Design review of a nanobody against an Alistipes PepSY-like domain-containing protein

Target sequence: MKKLLFWLLALVSAAAMQACDDHDDDRHLLPHQLPQAVTEFIAQQYPGSRIIGGERERNPLYVLEVDIVDGTALREVRFDAADRWVQTKTEILLSEVPPVVLDALRASQYGTWRIDEVDHYASPAREWYRFELDDPVSGREAEVDMLPDGTLI

Starting nanobody (VHH): EVQLVESGGGLVQPGGSLTLSCAASGFTVSTYIMAWYRQAPGKKRELVAGINVGGYTTYMDSVKGRFTISRDNAKNSVYLQMNSLRAEDTAVYYCARADLTLGSSPYNVLSWGQGTLVTVSS

Predicted complex (target, then binder):
């Protein structure tokens, strides 16, 4: 069910490629240039946060990324072409990862790899953790997504 | 109190073999990354081999096929079998208790042993 919805969104985004244009302000948006639906969502979901700005993206999943400061957290809040929330990415410390997730990673084939970055993701359907990893011996790189219960996806 | 006690170092001829042992106390070896590092005079300490919680291993390229890291959970110990030793393997070898790291290091080393000297010389 969730994978099917994900694929449908990707297909719609690909079909919308014709919406590209050459506005001189297209890539960077000041906070007051953001759509009202976007600023209202952020105010409701992240009360007390401060919008830094936004960027237009050429990505099958989302077309707008808004950077906010929410207490000590720096979040990337992402929206589709209809101004609907797609996901929020927050770069986090290892201490902020659930112990069950870290334990599963430690026991996996990636438990001998170095972690370059760990992010928390939230979406309408679920949350997950993404680890960007490299093997210190070979230099091979991987991305590993894990659910809060420690399941590798 | 966490302790790591290495043994098995010594003088050996090129082509010879040694087994290094690391007896651990104050923690359970199967719940951490356990690793062997080495440091030659004037060189940086470098990762030689690691074994993780799930039993997966890694080795630096120059020791692959010659060295084997292993773990004995009943003895709470970690070993490094070193075969086909070469002069460039001469170093102080350190047992390490480690964890995943975020950043530039291969591991986050939580505890070091005092080291055991391996000399490979004719």
């Amino acid at each position: 069910m969730k994978k099917l919805l994900f694929w449908l969104l990707a297909l719609v985004s690909a079909a919308a490629m014709q919406a590209c244009d050459d506005h001189d302000d297209d890539r960077h948006l000041l906070p007051h240039q953001l759509p009202q639906a976007v600023t209202e969502f952020i105010a409701q979901q992240y009360p007390g946060s401060r919008i830094i700005g936004g960027e237009r993206e050429r990505n099958p999943l989302y077309v707008l990324e808004v950077d906010i400061v929410d207490g000590t957290a720096l979040r990337e809040v992402r929206f589709d072409a209809a101004d609907r929330w797609v996901q929020t990415k927050t770069e986090i410390l290892l201490s902020e990862v659930p112990p069950v997730v870290l334990d599963a990673l430690r026991a996996s084939q990636y438990g001998t790899w170095r972690i370059d970055e760990v992010d928390h993701y939230a979406s309408p359907a679920r949350e997950w953790y993404r680890f960007e990893l490299d093997d210190p011996v070979s230099g091979r790189e991987a991305e590993v997504d894990m659910l809060p219960d420690g399941t590798l996806i | 109190e966490v302790q790591l006690v290495e043994s098995g170092g010594g003088l050996v001829q090129p082509g010879g073999s040694l087994t290094l042992s690391c007896a651990a106390s104050g923690f359970t070896v199967s719940t951490y990354i356990m690793a062997w590092y080495r440091q030659a005079p004037g060189k940086k300490r470098e990762l030689v081999a690691g074994i993780n919680v799930g039993g997966y291993t890694t080795y630096m390229d120059s020791v692959k096929g010659r060295f084997t890291i292993s773990r004995d959970n009943a003895k709470n110990s970690v070993y490094l079998q070193m075969n086909s030793l070469r002069a460039e393997d001469t170093a102080v070898y350190y047992c390490a208790r480690a964890d995943l790291t975020l950043g530039s290091s291969p591991y986050n080393v939580l505890s070091w042993g005092q080291g055991t000297l391996v000399t490979v010389s004719s």

The site on this PepSY-like protein centres on target residues Leu105 to Val118, which run from a helix through a loop into a strand, with Leu94 and Asp135 to Val137 nearby. The nanobody's CDR2 lies against the helix end and the loop. In CDR3, binder Asp99 forms a salt bridge with target Arg106, binder Leu100 and Leu102 supply hydrophobic packing, and the main chain pairs with that of target Ile115.

Residues are numbered sequentially along each chain, not by an antibody scheme. Every structure and outcome here is a prediction, and none rests on a binding measurement.

Trial 1. Tyr107Trp, in CDR3, ranks far better than the starting design and becomes the current lead. Both rings rest on target Thr112, and the larger indole plausibly covers this part of the loop more fully. The gain comes despite the loss of a backbone hydrogen bond between binder Thr101 and target Ile115.

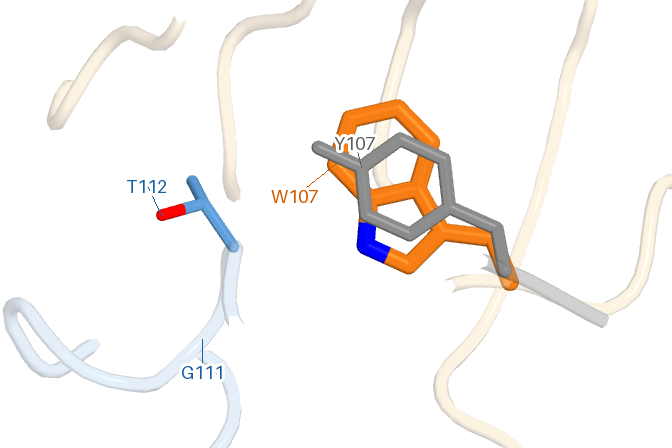
Tyr107Trp beside target Gly111 and Thr112, with the old side chain in gray, the new one in orange and target residues in blue. Throughout, dashed lines are the polar contacts of just the one model drawn; some don't hold up in repeat predictions, and the text doesn't count them.

Trial 2. Asn52Ser, in CDR2, is predicted to improve binding and is carried forward. Asparagine hydrogen-bonds to the backbone of target Arg106 and Ser108 and touches Gly111 and Thr112. Serine keeps only the Gly111 contact, and binder Val53 also loses touch with target Ala107. A smaller residue may sit more easily against the loop, but the contacts alone do not explain the gain.

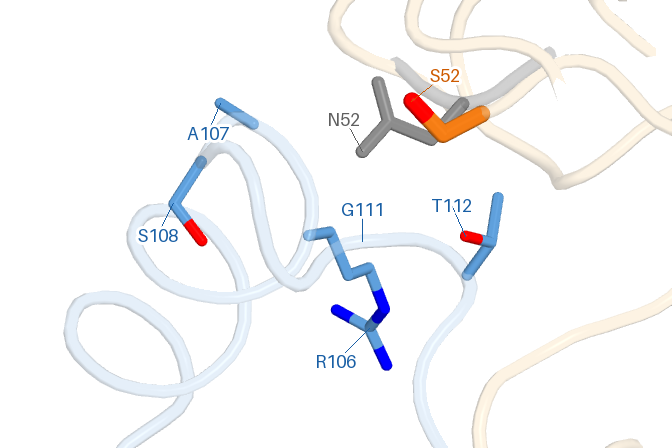
Asn52Ser with target Arg106, Ser108, Gly111 and Thr112.

Trial 3. Ser105Gly, in CDR3, is predicted to be neutral, so the current lead stands. Either residue only grazes target Arg114, which suggests that the serine hydroxyl contributes little.

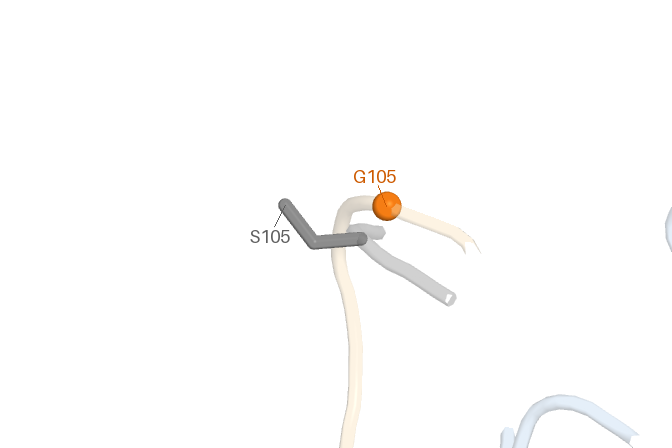
Ser105Gly, with no target residue near enough to be drawn.

Trial 4. Leu102Ile and Ser104Asp, both in CDR3, together rank about level with the current lead and are not kept. Leucine lies against target Ile115, Glu117 and Val118, whereas isoleucine meets Leu94 and Ile115. Binder position 104 gains a backbone hydrogen bond to target Arg114, but the new carboxylate forms no salt bridge. The rearrangement looks like an even exchange.

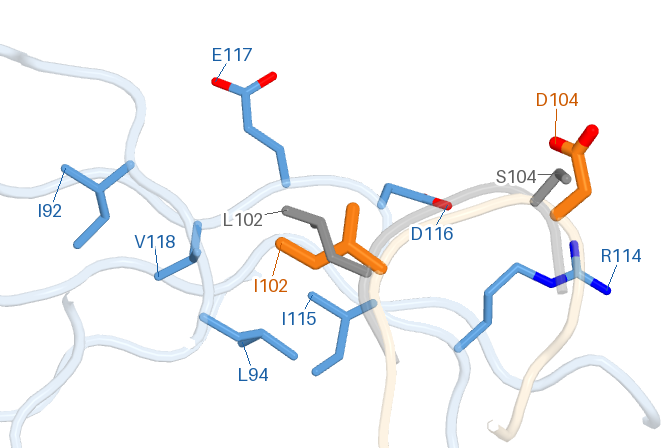
Leu102Ile and Ser104Asp near target Leu94 and Arg114 to Val118.

Trial 5. Thr58Tyr in CDR2 and Thr101Ile in CDR3 have a negative predicted effect and are dropped. Binder position 58 trades its contact with target Thr112 for one with Val137. Position 101 stays at the margin of target Leu94 and Ile115, while neighbouring binder Leu102 loses target Val118. Either loss of packing could matter, and the two changes cannot be separated.

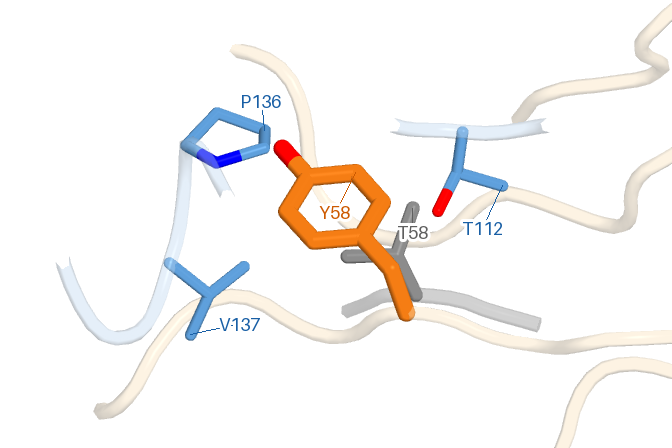
Thr58Tyr with target Thr112, Pro136 and Val137.

Trial 6. With Ser104Trp, the design ranks far worse, and serine stays. The serine only brushes target Arg114, and the variant yields no reliable model of the complex. An indole may be too bulky for this part of CDR3, though there are no trustworthy new contacts to confirm it.

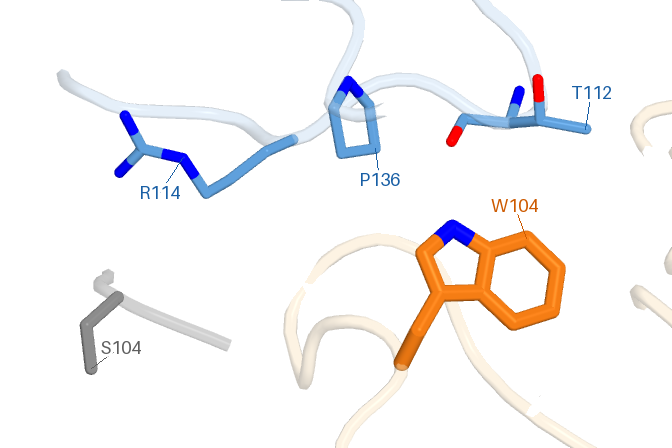
Ser104Trp laid onto the earlier design's pose, near target Thr112, Arg114 and Pro136.

Trial 7. Tyr56Lys in CDR2, combined with Ser104Ala, is predicted to be strongly deleterious, and neither is kept. The tyrosine lies against target Ser108 and Gln109 in the current lead, while the variant cannot be placed with confidence. Replacing a flat ring with a flexible, charged chain is the likelier cause, since binder Ser104 makes so little contact, but neither change is tested alone.

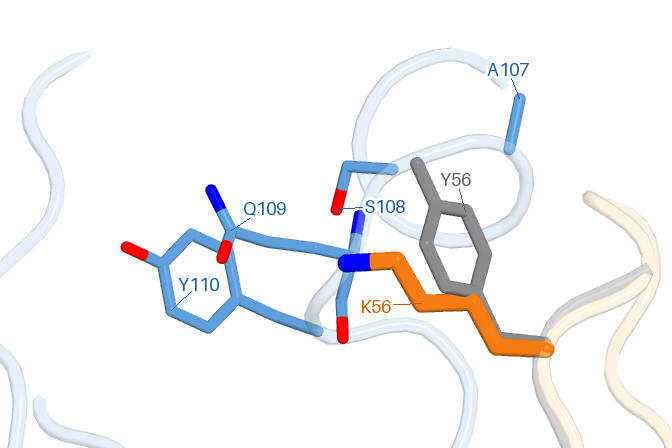
Tyr56Lys laid onto the earlier design's pose, beside target Ala107 to Tyr110.

Trial 8. The CDR2 variant Val53Leu is predicted to bind much more weakly and is set aside. Both side chains press against target Arg106, and binder Thr101 even regains its backbone bond to target Ile115, so the contacts offer no clear cause. One possibility is that the longer leucine fits poorly beside the arginine that pairs with binder Asp99.

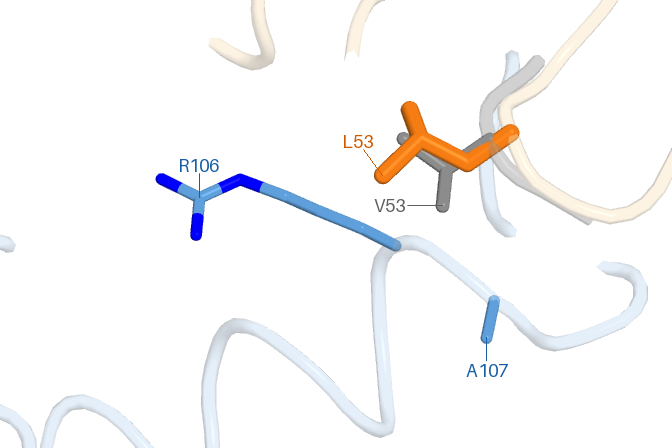
Val53Leu next to target Arg106 and Ala107.

Trial 9. Pairing Leu102Ile with Ser104Gly leaves the ranking essentially unchanged, and the current lead remains. Isoleucine again exchanges target Glu117 and Val118 for Leu94 while holding Ile115. The binder backbone gains hydrogen bonds from Gly104 to target Arg114 and from Thr101 to target Ile115. Extra bonds along this strand apparently do not guarantee a better design.

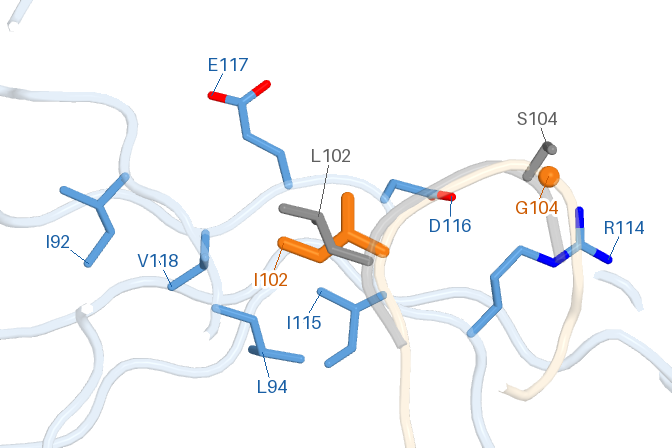
Leu102Ile and Ser104Gly near target Leu94 and Arg114 to Val118.

Trial 10. Thr58Arg has a neutral predicted effect and is not adopted. The arginine gives up target Thr112 to lie against Asp135 and form a salt bridge with it, and the backbone bond between binder Thr101 and target Ile115 returns. These gains may only offset the lost packing and the cost of ordering and desolvating a long, charged side chain.

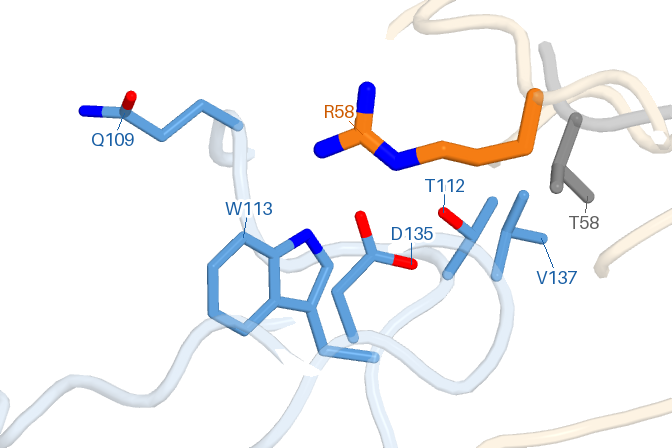
Thr58Arg with target Thr112, Asp135 and Val137.

Trial 11. Pro106Tyr and Asn108Asp, both in CDR3, are predicted to be beneficial together and join the current lead. Proline touches only target Pro136, whereas tyrosine spans Pro136 and Val137 and hydrogen-bonds to the backbone of target Thr112. A ring bearing a hydroxyl suits such a mix of nonpolar side chains and accessible main chain. Binder position 108 has no persistent target contact before or after, so the tyrosine is the more plausible contributor, although its effect is not isolated.

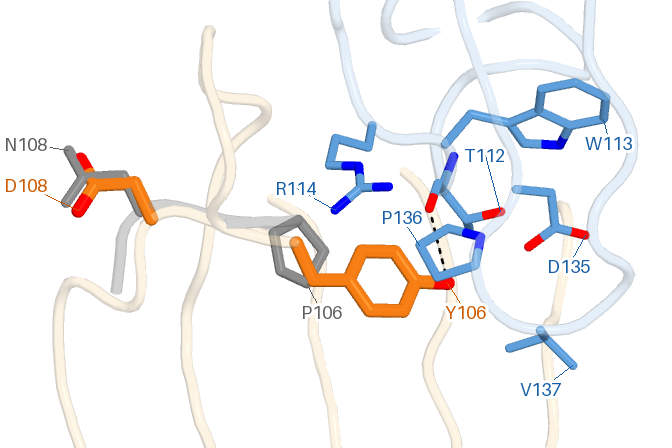
Pro106Tyr and Asn108Asp with target Thr112 to Arg114 and Asp135 to Val137.

Trial 12. Val53Arg with Thr58Arg is predicted to impair binding severely, and both are discarded. In the current lead, the valine contacts target Arg106 and the threonine contacts target Thr112; no dependable bound structure emerges for the variant. Thr58Arg is neutral in the earlier background, so suspicion falls on Val53Arg, which would put bulk and positive charge beside target Arg106. That fits trial 8 but remains an inference.

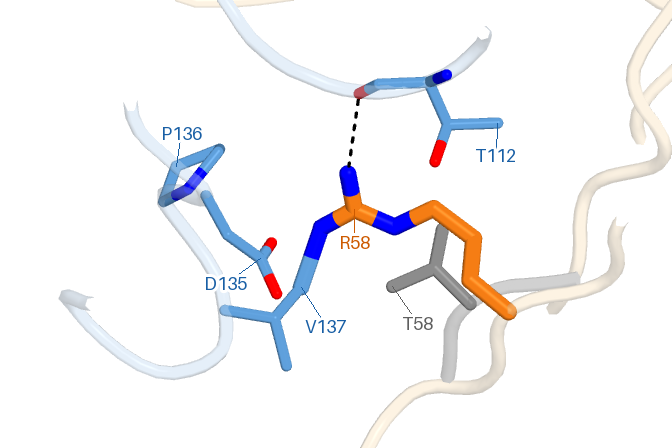
Thr58Arg near target Thr112 and Asp135 to Val137.

Trial 13. Ser104Trp, now in the background carrying Tyr106 and Asp108, ranks worse and is not retained. Binder Ser104 here makes a backbone hydrogen bond to target Arg114, while tryptophan loses it and hardly meets the arginine. Taken with trial 6, this suggests that a large ring disturbs the loop without adding useful packing.

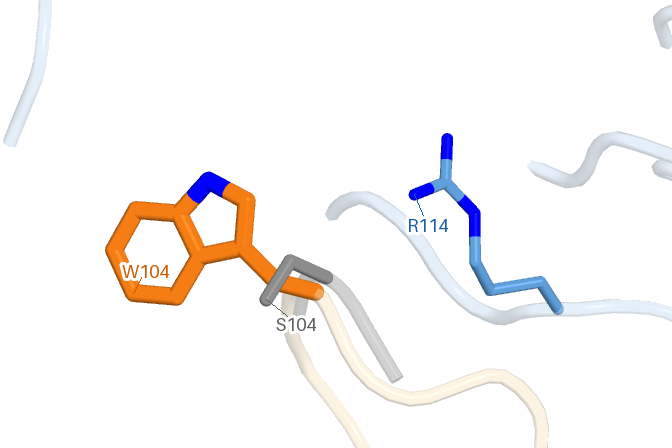
Ser104Trp beside target Arg114.

Trial 14. The Thr58Asn variant is predicted to bind more weakly, so threonine stays. Asparagine keeps the contact with target Thr112 and adds Val137, so lost contacts are not the explanation. Its polar amide may suit these partly nonpolar neighbours less well than threonine's methyl group, with no salt bridge to compensate as arginine has in trial 10.

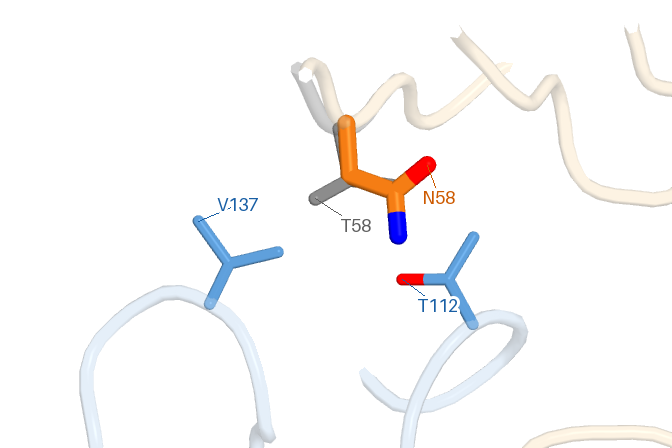
Thr58Asn with target Thr112 and Val137.

Trial 15. Tyr59Asn in CDR2 and Thr101Asp in CDR3 are jointly predicted to be neutral and are not carried forward. Binder position 59 only skims target Val137 with either residue. Position 101 keeps its bond to target Ile115, which joins main chain to main chain and so probably depends little on the side chain.

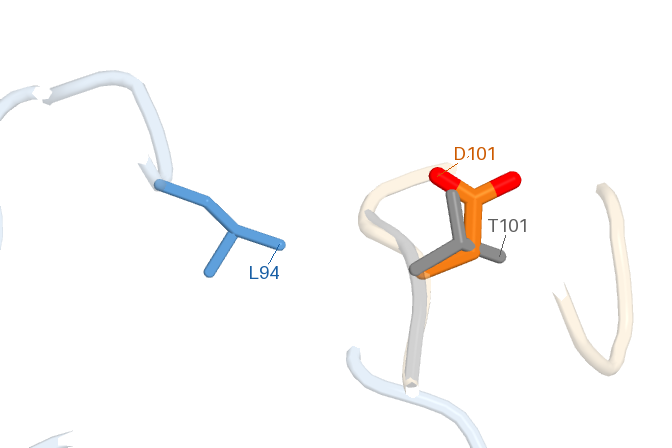
Thr101Asp near target Leu94.

The best design overall comes from trial 11. It carries Asn52Ser, Pro106Tyr, Tyr107Trp and Asn108Asp, ranks far better than the start, and has a confidently predicted interface.

Final nanobody: EVQLVESGGGLVQPGGSLTLSCAASGFTVSTYIMAWYRQAPGKKRELVAGISVGGYTTYMDSVKGRFTISRDNAKNSVYLQMNSLRAEDTAVYYCARADLTLGSSYWDVLSWGQGTLVTVSS

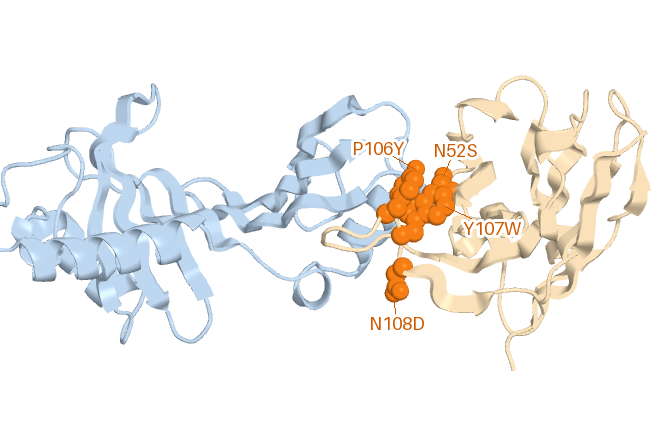
The whole final complex, with the target in pale blue, the binder in pale orange and the side chains that differ from the start as orange spheres.

Against this target, the predictions favor aromatic CDR3 residues around target Thr112. Binder Trp107 gives the largest gain and, in the final design, both covers Thr112 and hydrogen-bonds to its backbone. Binder Tyr106, introduced together with Asp108, bonds to the same residue and reaches target Pro136 and Val137. In CDR2, the predictions favor a small serine at 52, a compact valine at 53, threonine at 58 and probably the tyrosine ring at 56.

The rest of the modelled interface relies on an acid at binder position 99 facing target Arg106, aliphatic side chains at binder positions 100 and 102 around target Ile115, and backbone bonds from binder positions 101, 103 and 104 to the target strand. Positions 99, 100 and 103 are never varied, so their importance is inferred from contacts alone. The predictions argue against longer side chains at binder position 53, asparagine at 58 and tryptophan at 104 and, less certainly because they come paired with other changes, against lysine at 56 and tyrosine at 58.